Interviewer: The target is a methyl-accepting chemotaxis protein from Paenibacillus sp. JGP012, or possibly one domain of it: MNQVQAIAAKIESIKRDKDDVLGTAQSLSASGEEVSASIEEVTATMEEQSAMTEHLAELVHTIDALTKQLAEEAAR

The starting design is an 81-residue minibinder: SIEIIKEAIEAAKASKAKNQGLIEVIKELIAIEEEWKKIGVPGAEERLKLLHKDLAQAKRNVAKDDKSLAILKKNLAALEH

Where does it sit?

Designer: Its two helices lie along a long, mostly helical site where hydrophobic side chains are interspersed with polar and charged ones. Every structure and every change in binding here is a prediction, not a measurement.

Interviewer: Each trial mutates the incumbent, the best binder so far. How would you characterise the impact of K18L on the bound state?

Designer: It is predicted to be destabilised, so the starting design stays. In the binder's first helix, K18 hydrogen-bonds to the backbone of target D17. Leucine keeps the packing and adds target I14, but cannot make that bond, which may explain the cost.

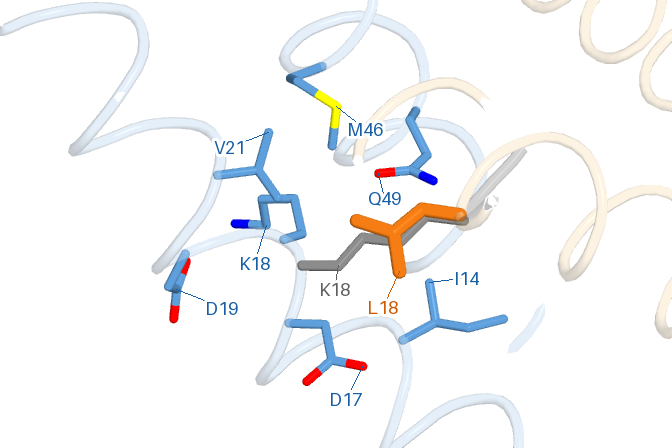
K18L near target I14, D17 and V21, with the old side chain gray, the new one orange and target residues blue. Here and below, any dashes link polar atoms that lie close in one sampled model; only those that persist from model to model count as bonds in the text.

Interviewer: True or false: the variant with E28D and W36F binds less tightly than the incumbent.

Designer: False; it is predicted to bind more tightly and becomes the incumbent. The shorter aspartate loses contact with target I7 and a salt bridge to target K10. Phenylalanine keeps target I63 and L66 while trading T67 for L70. That more hydrophobic patch plausibly suits it, though neither mutation is tested alone.

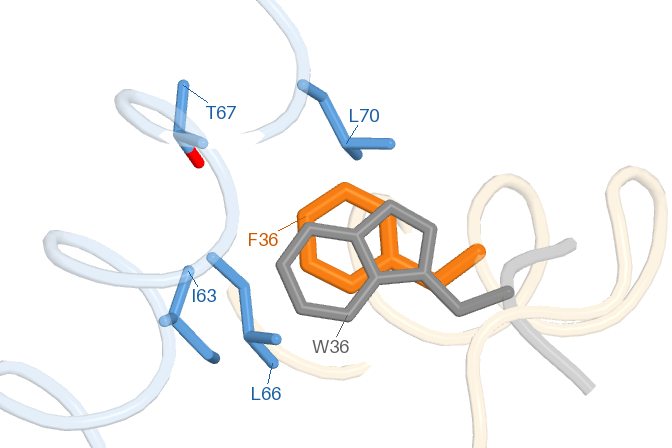
W36F beside target I63, L66, T67 and L70.

Interviewer: Is L72P an upgrade?

Designer: No, a large predicted downgrade, and it is dropped. L72, in the binder's second helix, rests against target V35 and S38, which proline only grazes. Proline also lacks the backbone hydrogen a helix needs, so it probably disturbs this stretch.

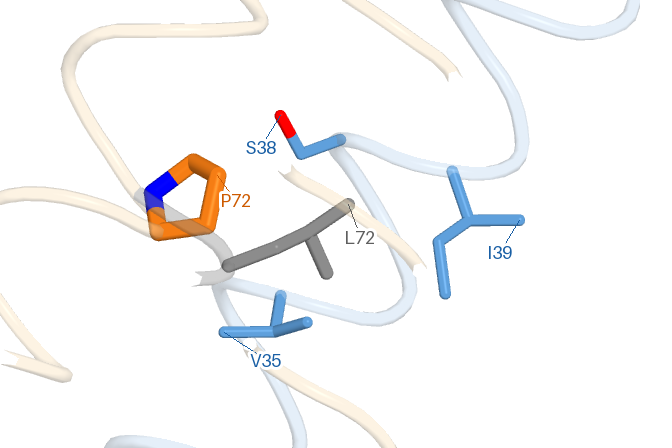
L72P beside target V35, S38 and I39.

Interviewer: With I71K, does the binder become less sticky toward the target?

Designer: Yes, less sticky in the prediction, so isoleucine stays. Both residues lie against target E34, but lysine forms no salt bridge despite the opposite charge. Meanwhile binder K64 loses its bridge to target E41, a possible source of the decline.

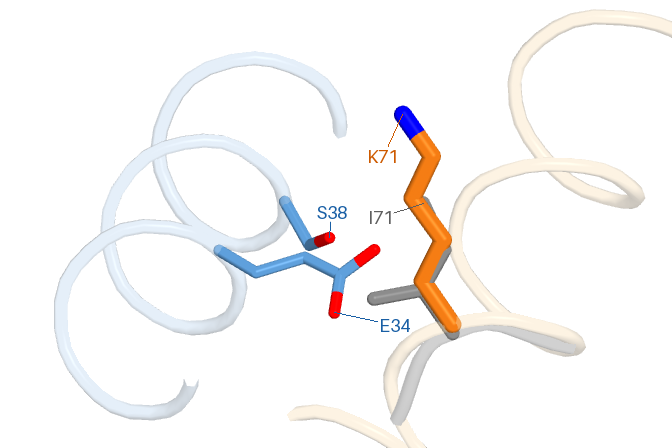
I71K beside target E34 and S38.

Interviewer: Tell me if A12I with F36L compromises binding.

Designer: Yes, predicted binding is badly compromised, and both are discarded. Isoleucine meets target V42, as alanine does. Leucine, however, gives up target I63 and L66 and hardly reaches L70. Uncovering that patch is a likely cause, but the bulkier isoleucine could contribute.

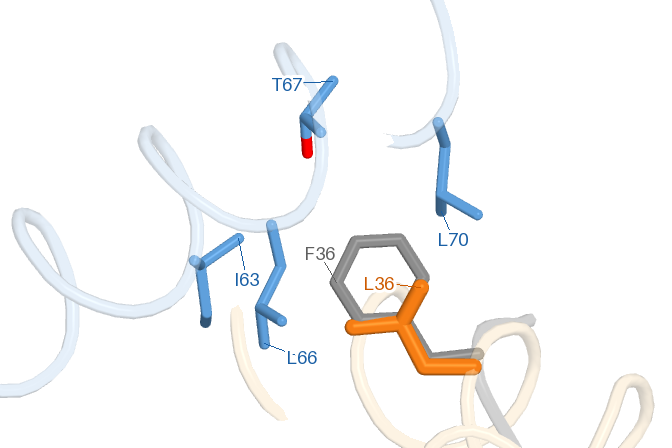
F36L beside target I63, L66, T67 and L70.

Interviewer: Does the E33F variant hold on to the target more tightly?

Designer: Seemingly not; its modelled grip loosens, so glutamate stays. Either side chain touches target I63. Nearby, binder F36 loses target L70, and binder L29 shifts from target V60 to L56. The ring may unsettle its neighbours without gaining a partner.

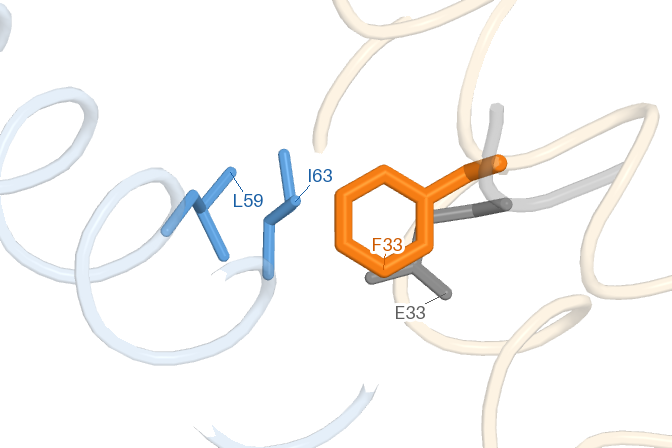
E33F beside target L59 and I63.

Interviewer: What do D65L and S68N together do to the bound state?

Designer: They are predicted to stabilise it, and both carry forward. The old residues, on the second helix, scarcely reach the target. Leucine now packs against target V42 and T45, while asparagine hydrogen-bonds to target S38 and E41 and touches V42. The pair seems to fill a loose stretch with matching chemistry, though the credit cannot be divided.

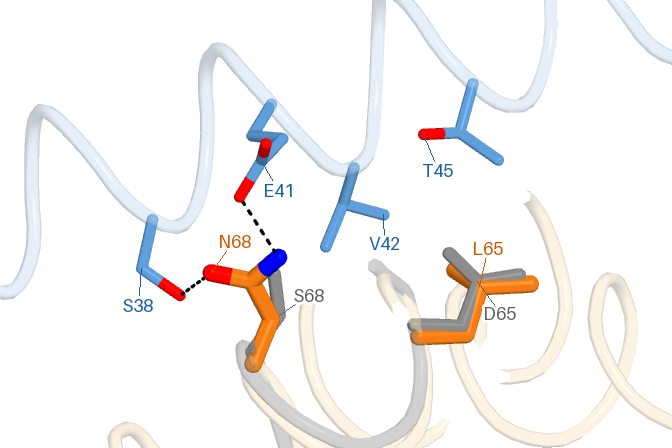
D65L and S68N beside target S38, E41, V42 and T45.

Interviewer: True or false: the variant with S15W and L51F binds less tightly than the incumbent.

Designer: True, far less tightly by prediction, and neither is kept. Tryptophan keeps contact with target M46 but loses serine's hydrogen bond to target Q49. Phenylalanine adds target L56 and I63 to leucine's contact with L59. Despite the broader contact, either ring may be too bulky, and the lost bond may matter.

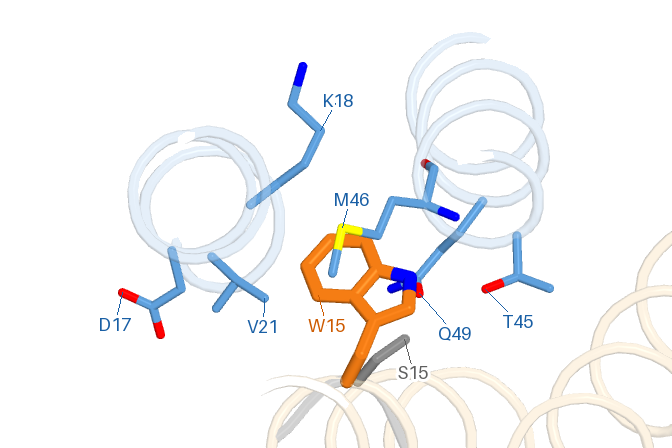
S15W near target V21, M46 and Q49, with the old binder laid onto the new pose.

Interviewer: Is L50K with D54L an upgrade?

Designer: No, more of a predicted sidegrade, so the incumbent stands. Binder position 50 goes from brushing target H55 to resting on target L59. At position 54, leucine packs against target M52, H55 and L56 but loses aspartate's hydrogen bond to H55. The gains and losses may cancel.

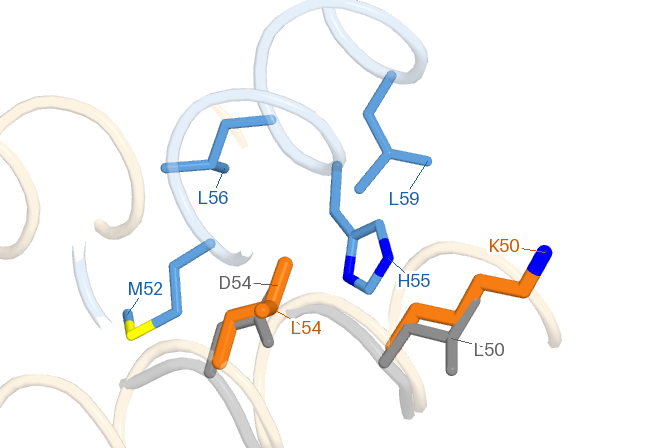
L50K and D54L beside target M52, H55, L56 and L59.

Interviewer: With I4E and N75Q, does the binder become less sticky?

Designer: No, it is computed to be about equally sticky, and neither is adopted. Binder I4 only skims target I39, and glutamate there brings a like charge near target E34. Glutamine loses asparagine's hydrogen bond to E34 and its contact with target V35. Both look unfavourable, so perhaps this end is forgiving, or a new bond from binder K18 to the backbone of target T24 compensates.

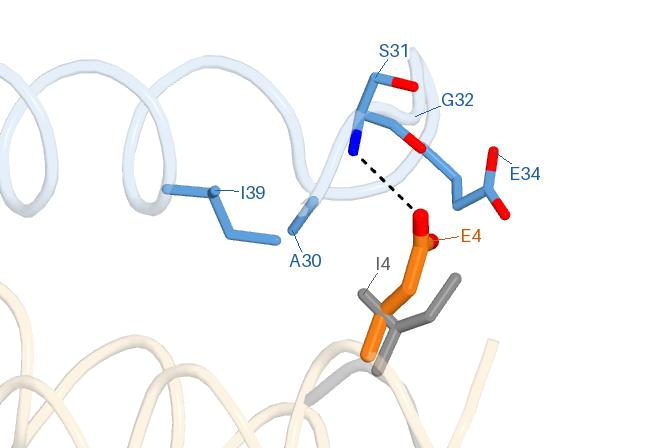
I4E near target S31, E34 and I39, with the old binder laid onto the new pose.

Interviewer: Tell me if I5W with D54Y compromises binding.

Designer: No, predicted binding is intact but no better, so the incumbent remains. Tryptophan touches target V35, just as isoleucine does. Tyrosine keeps aspartate's contact with target M52 and hydrogen bond to H55, and adds L56 and L59. The contacts don't explain why this brings no gain.

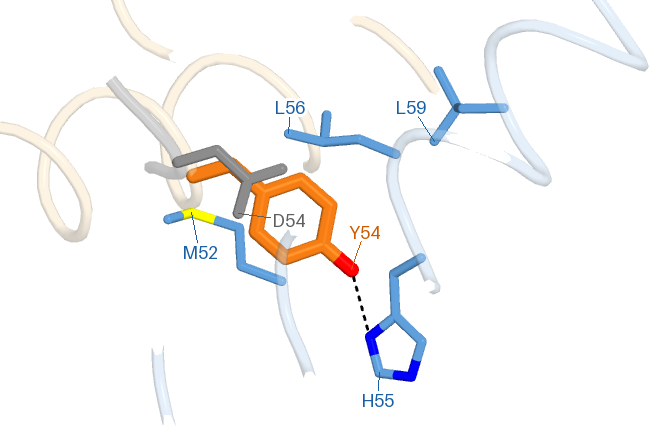
D54Y beside target M52, H55, L56 and L59.

Interviewer: Does the F36M variant hold on more tightly?

Designer: Seemingly not; its predicted grip stays similar, and phenylalanine remains. Of target I63, L66 and L70, methionine retains only L66. A flexible hydrophobic chain apparently suffices without covering the whole patch.

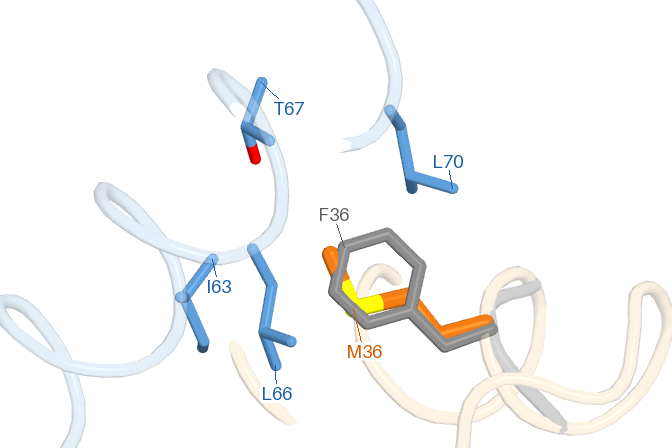
F36M beside target I63, L66, T67 and L70.

Interviewer: How do S15N and L72Q affect the bound state?

Designer: It is strongly destabilised in the model, and both are rejected. Asparagine still touches target M46, but bonds to target T45 where serine bonds to Q49. Binder N19 loses its bond to Q49 too. Glutamine keeps leucine's contact with target S38 but is more polar. Either the rearranged bonds or the lost hydrophobicity could be responsible.

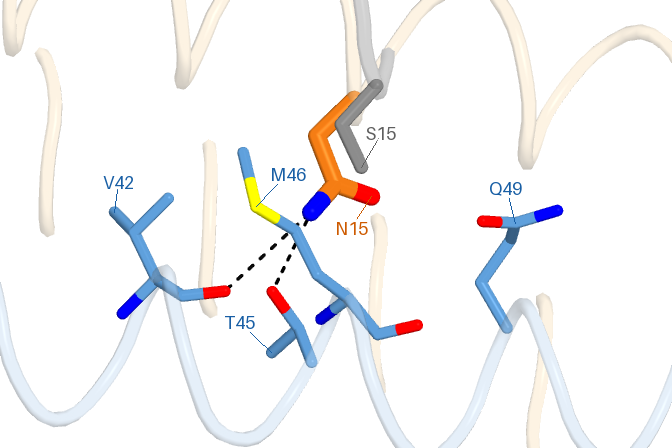
S15N beside target V42, T45, M46 and Q49.

Interviewer: True or false: the A8F variant binds less tightly than the incumbent.

Designer: False; computed binding is roughly equal, and alanine stays. This first-helix position touches target I39, and the ring also reaches V42. There seems to be room for bulk but little reward.

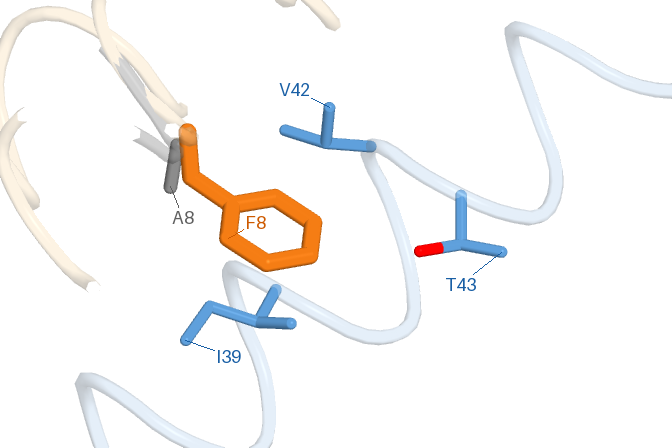
A8F beside target I39, V42 and T43.

Interviewer: Is L29F with N68L an upgrade?

Designer: No, a predicted downgrade, so neither carries forward. Phenylalanine extends leucine's contact with target V60 to L56, L59 and I63. Leucine at binder position 68 keeps the packing but forfeits the hydrogen bonds to target S38 and E41, and binder K67 loses its salt bridge to E41. Those polar losses are a plausible cause, as is crowding by the ring.

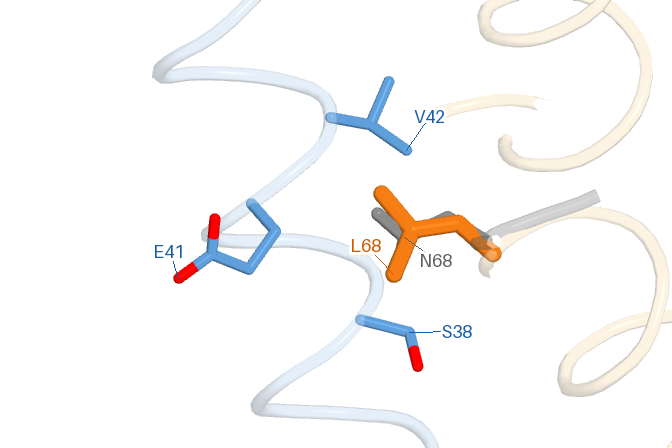
N68L beside target S38, E41 and V42.

Interviewer: With D54Y alone, does the binder become less sticky?

Designer: No, it is predicted to become stickier, and this is the new incumbent. Tyrosine preserves the hydrogen bond to target H55 while extending the packing from M52 to H55 and L56. Offering both a ring and a polar group probably suits this spot. The result also suggests that I5W offsets the benefit in the earlier pairing.

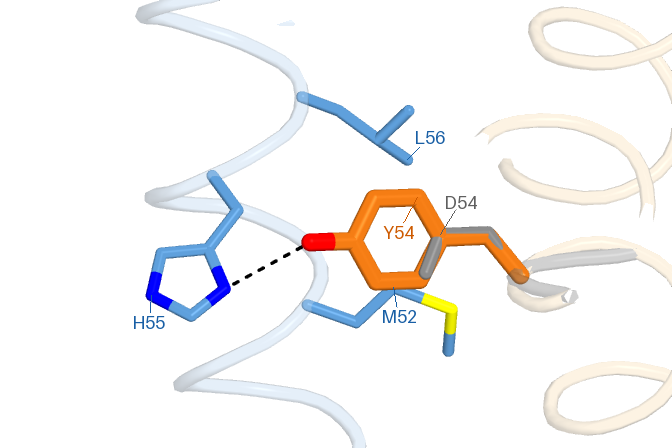
D54Y beside target M52, H55 and L56, with the old binder laid onto the new pose.

Interviewer: Which design is best overall?

Designer: The one carrying E28D, W36F, D54Y, D65L and S68N: SIEIIKEAIEAAKASKAKNQGLIEVIKDLIAIEEEFKKIGVPGAEERLKLLHKYLAQAKRNVAKLDKNLAILKKNLAALEH

It is predicted to bind far better than the start, with a confidently modelled interface. In this complex, binder D28 does reach target I7 and K10, as the original glutamate does.

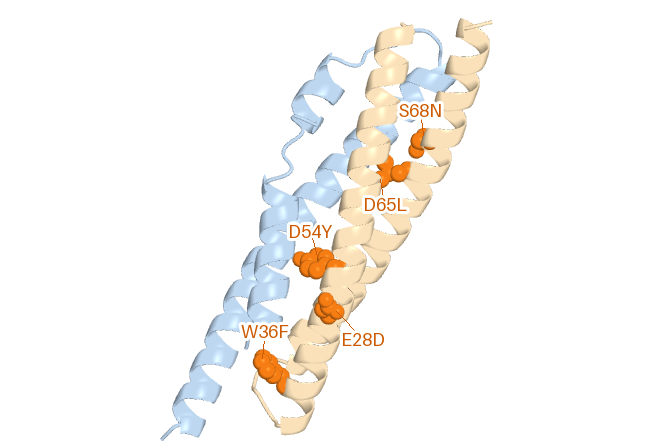
The final complex, with the target pale blue, the binder pale orange and side chains that differ from the start as orange spheres.

Interviewer: What does this target want from a binder?

Designer: The predictions favour hydrophobic packing that keeps nearby polar groups paired. On the binder's first helix, that means phenylalanine or methionine at 36 against target L66, lysine at 18 for the backbone of target D17, and probably a small serine at 15 near target M46 and Q49. On the second, they favour tyrosine at 54 against target M52, H55 and L56, and leucine at 65 over target V42 together with asparagine at 68 bonding to target S38 and E41.

They disfavour proline at binder position 72, lysine at 71, phenylalanine at 33 and leucine at 18. Extra bulk at 5 or 8 shows no benefit, and no trial that trades a hydrogen-bonding side chain for a purely hydrophobic one at the cost of its bond to the target improves predicted binding.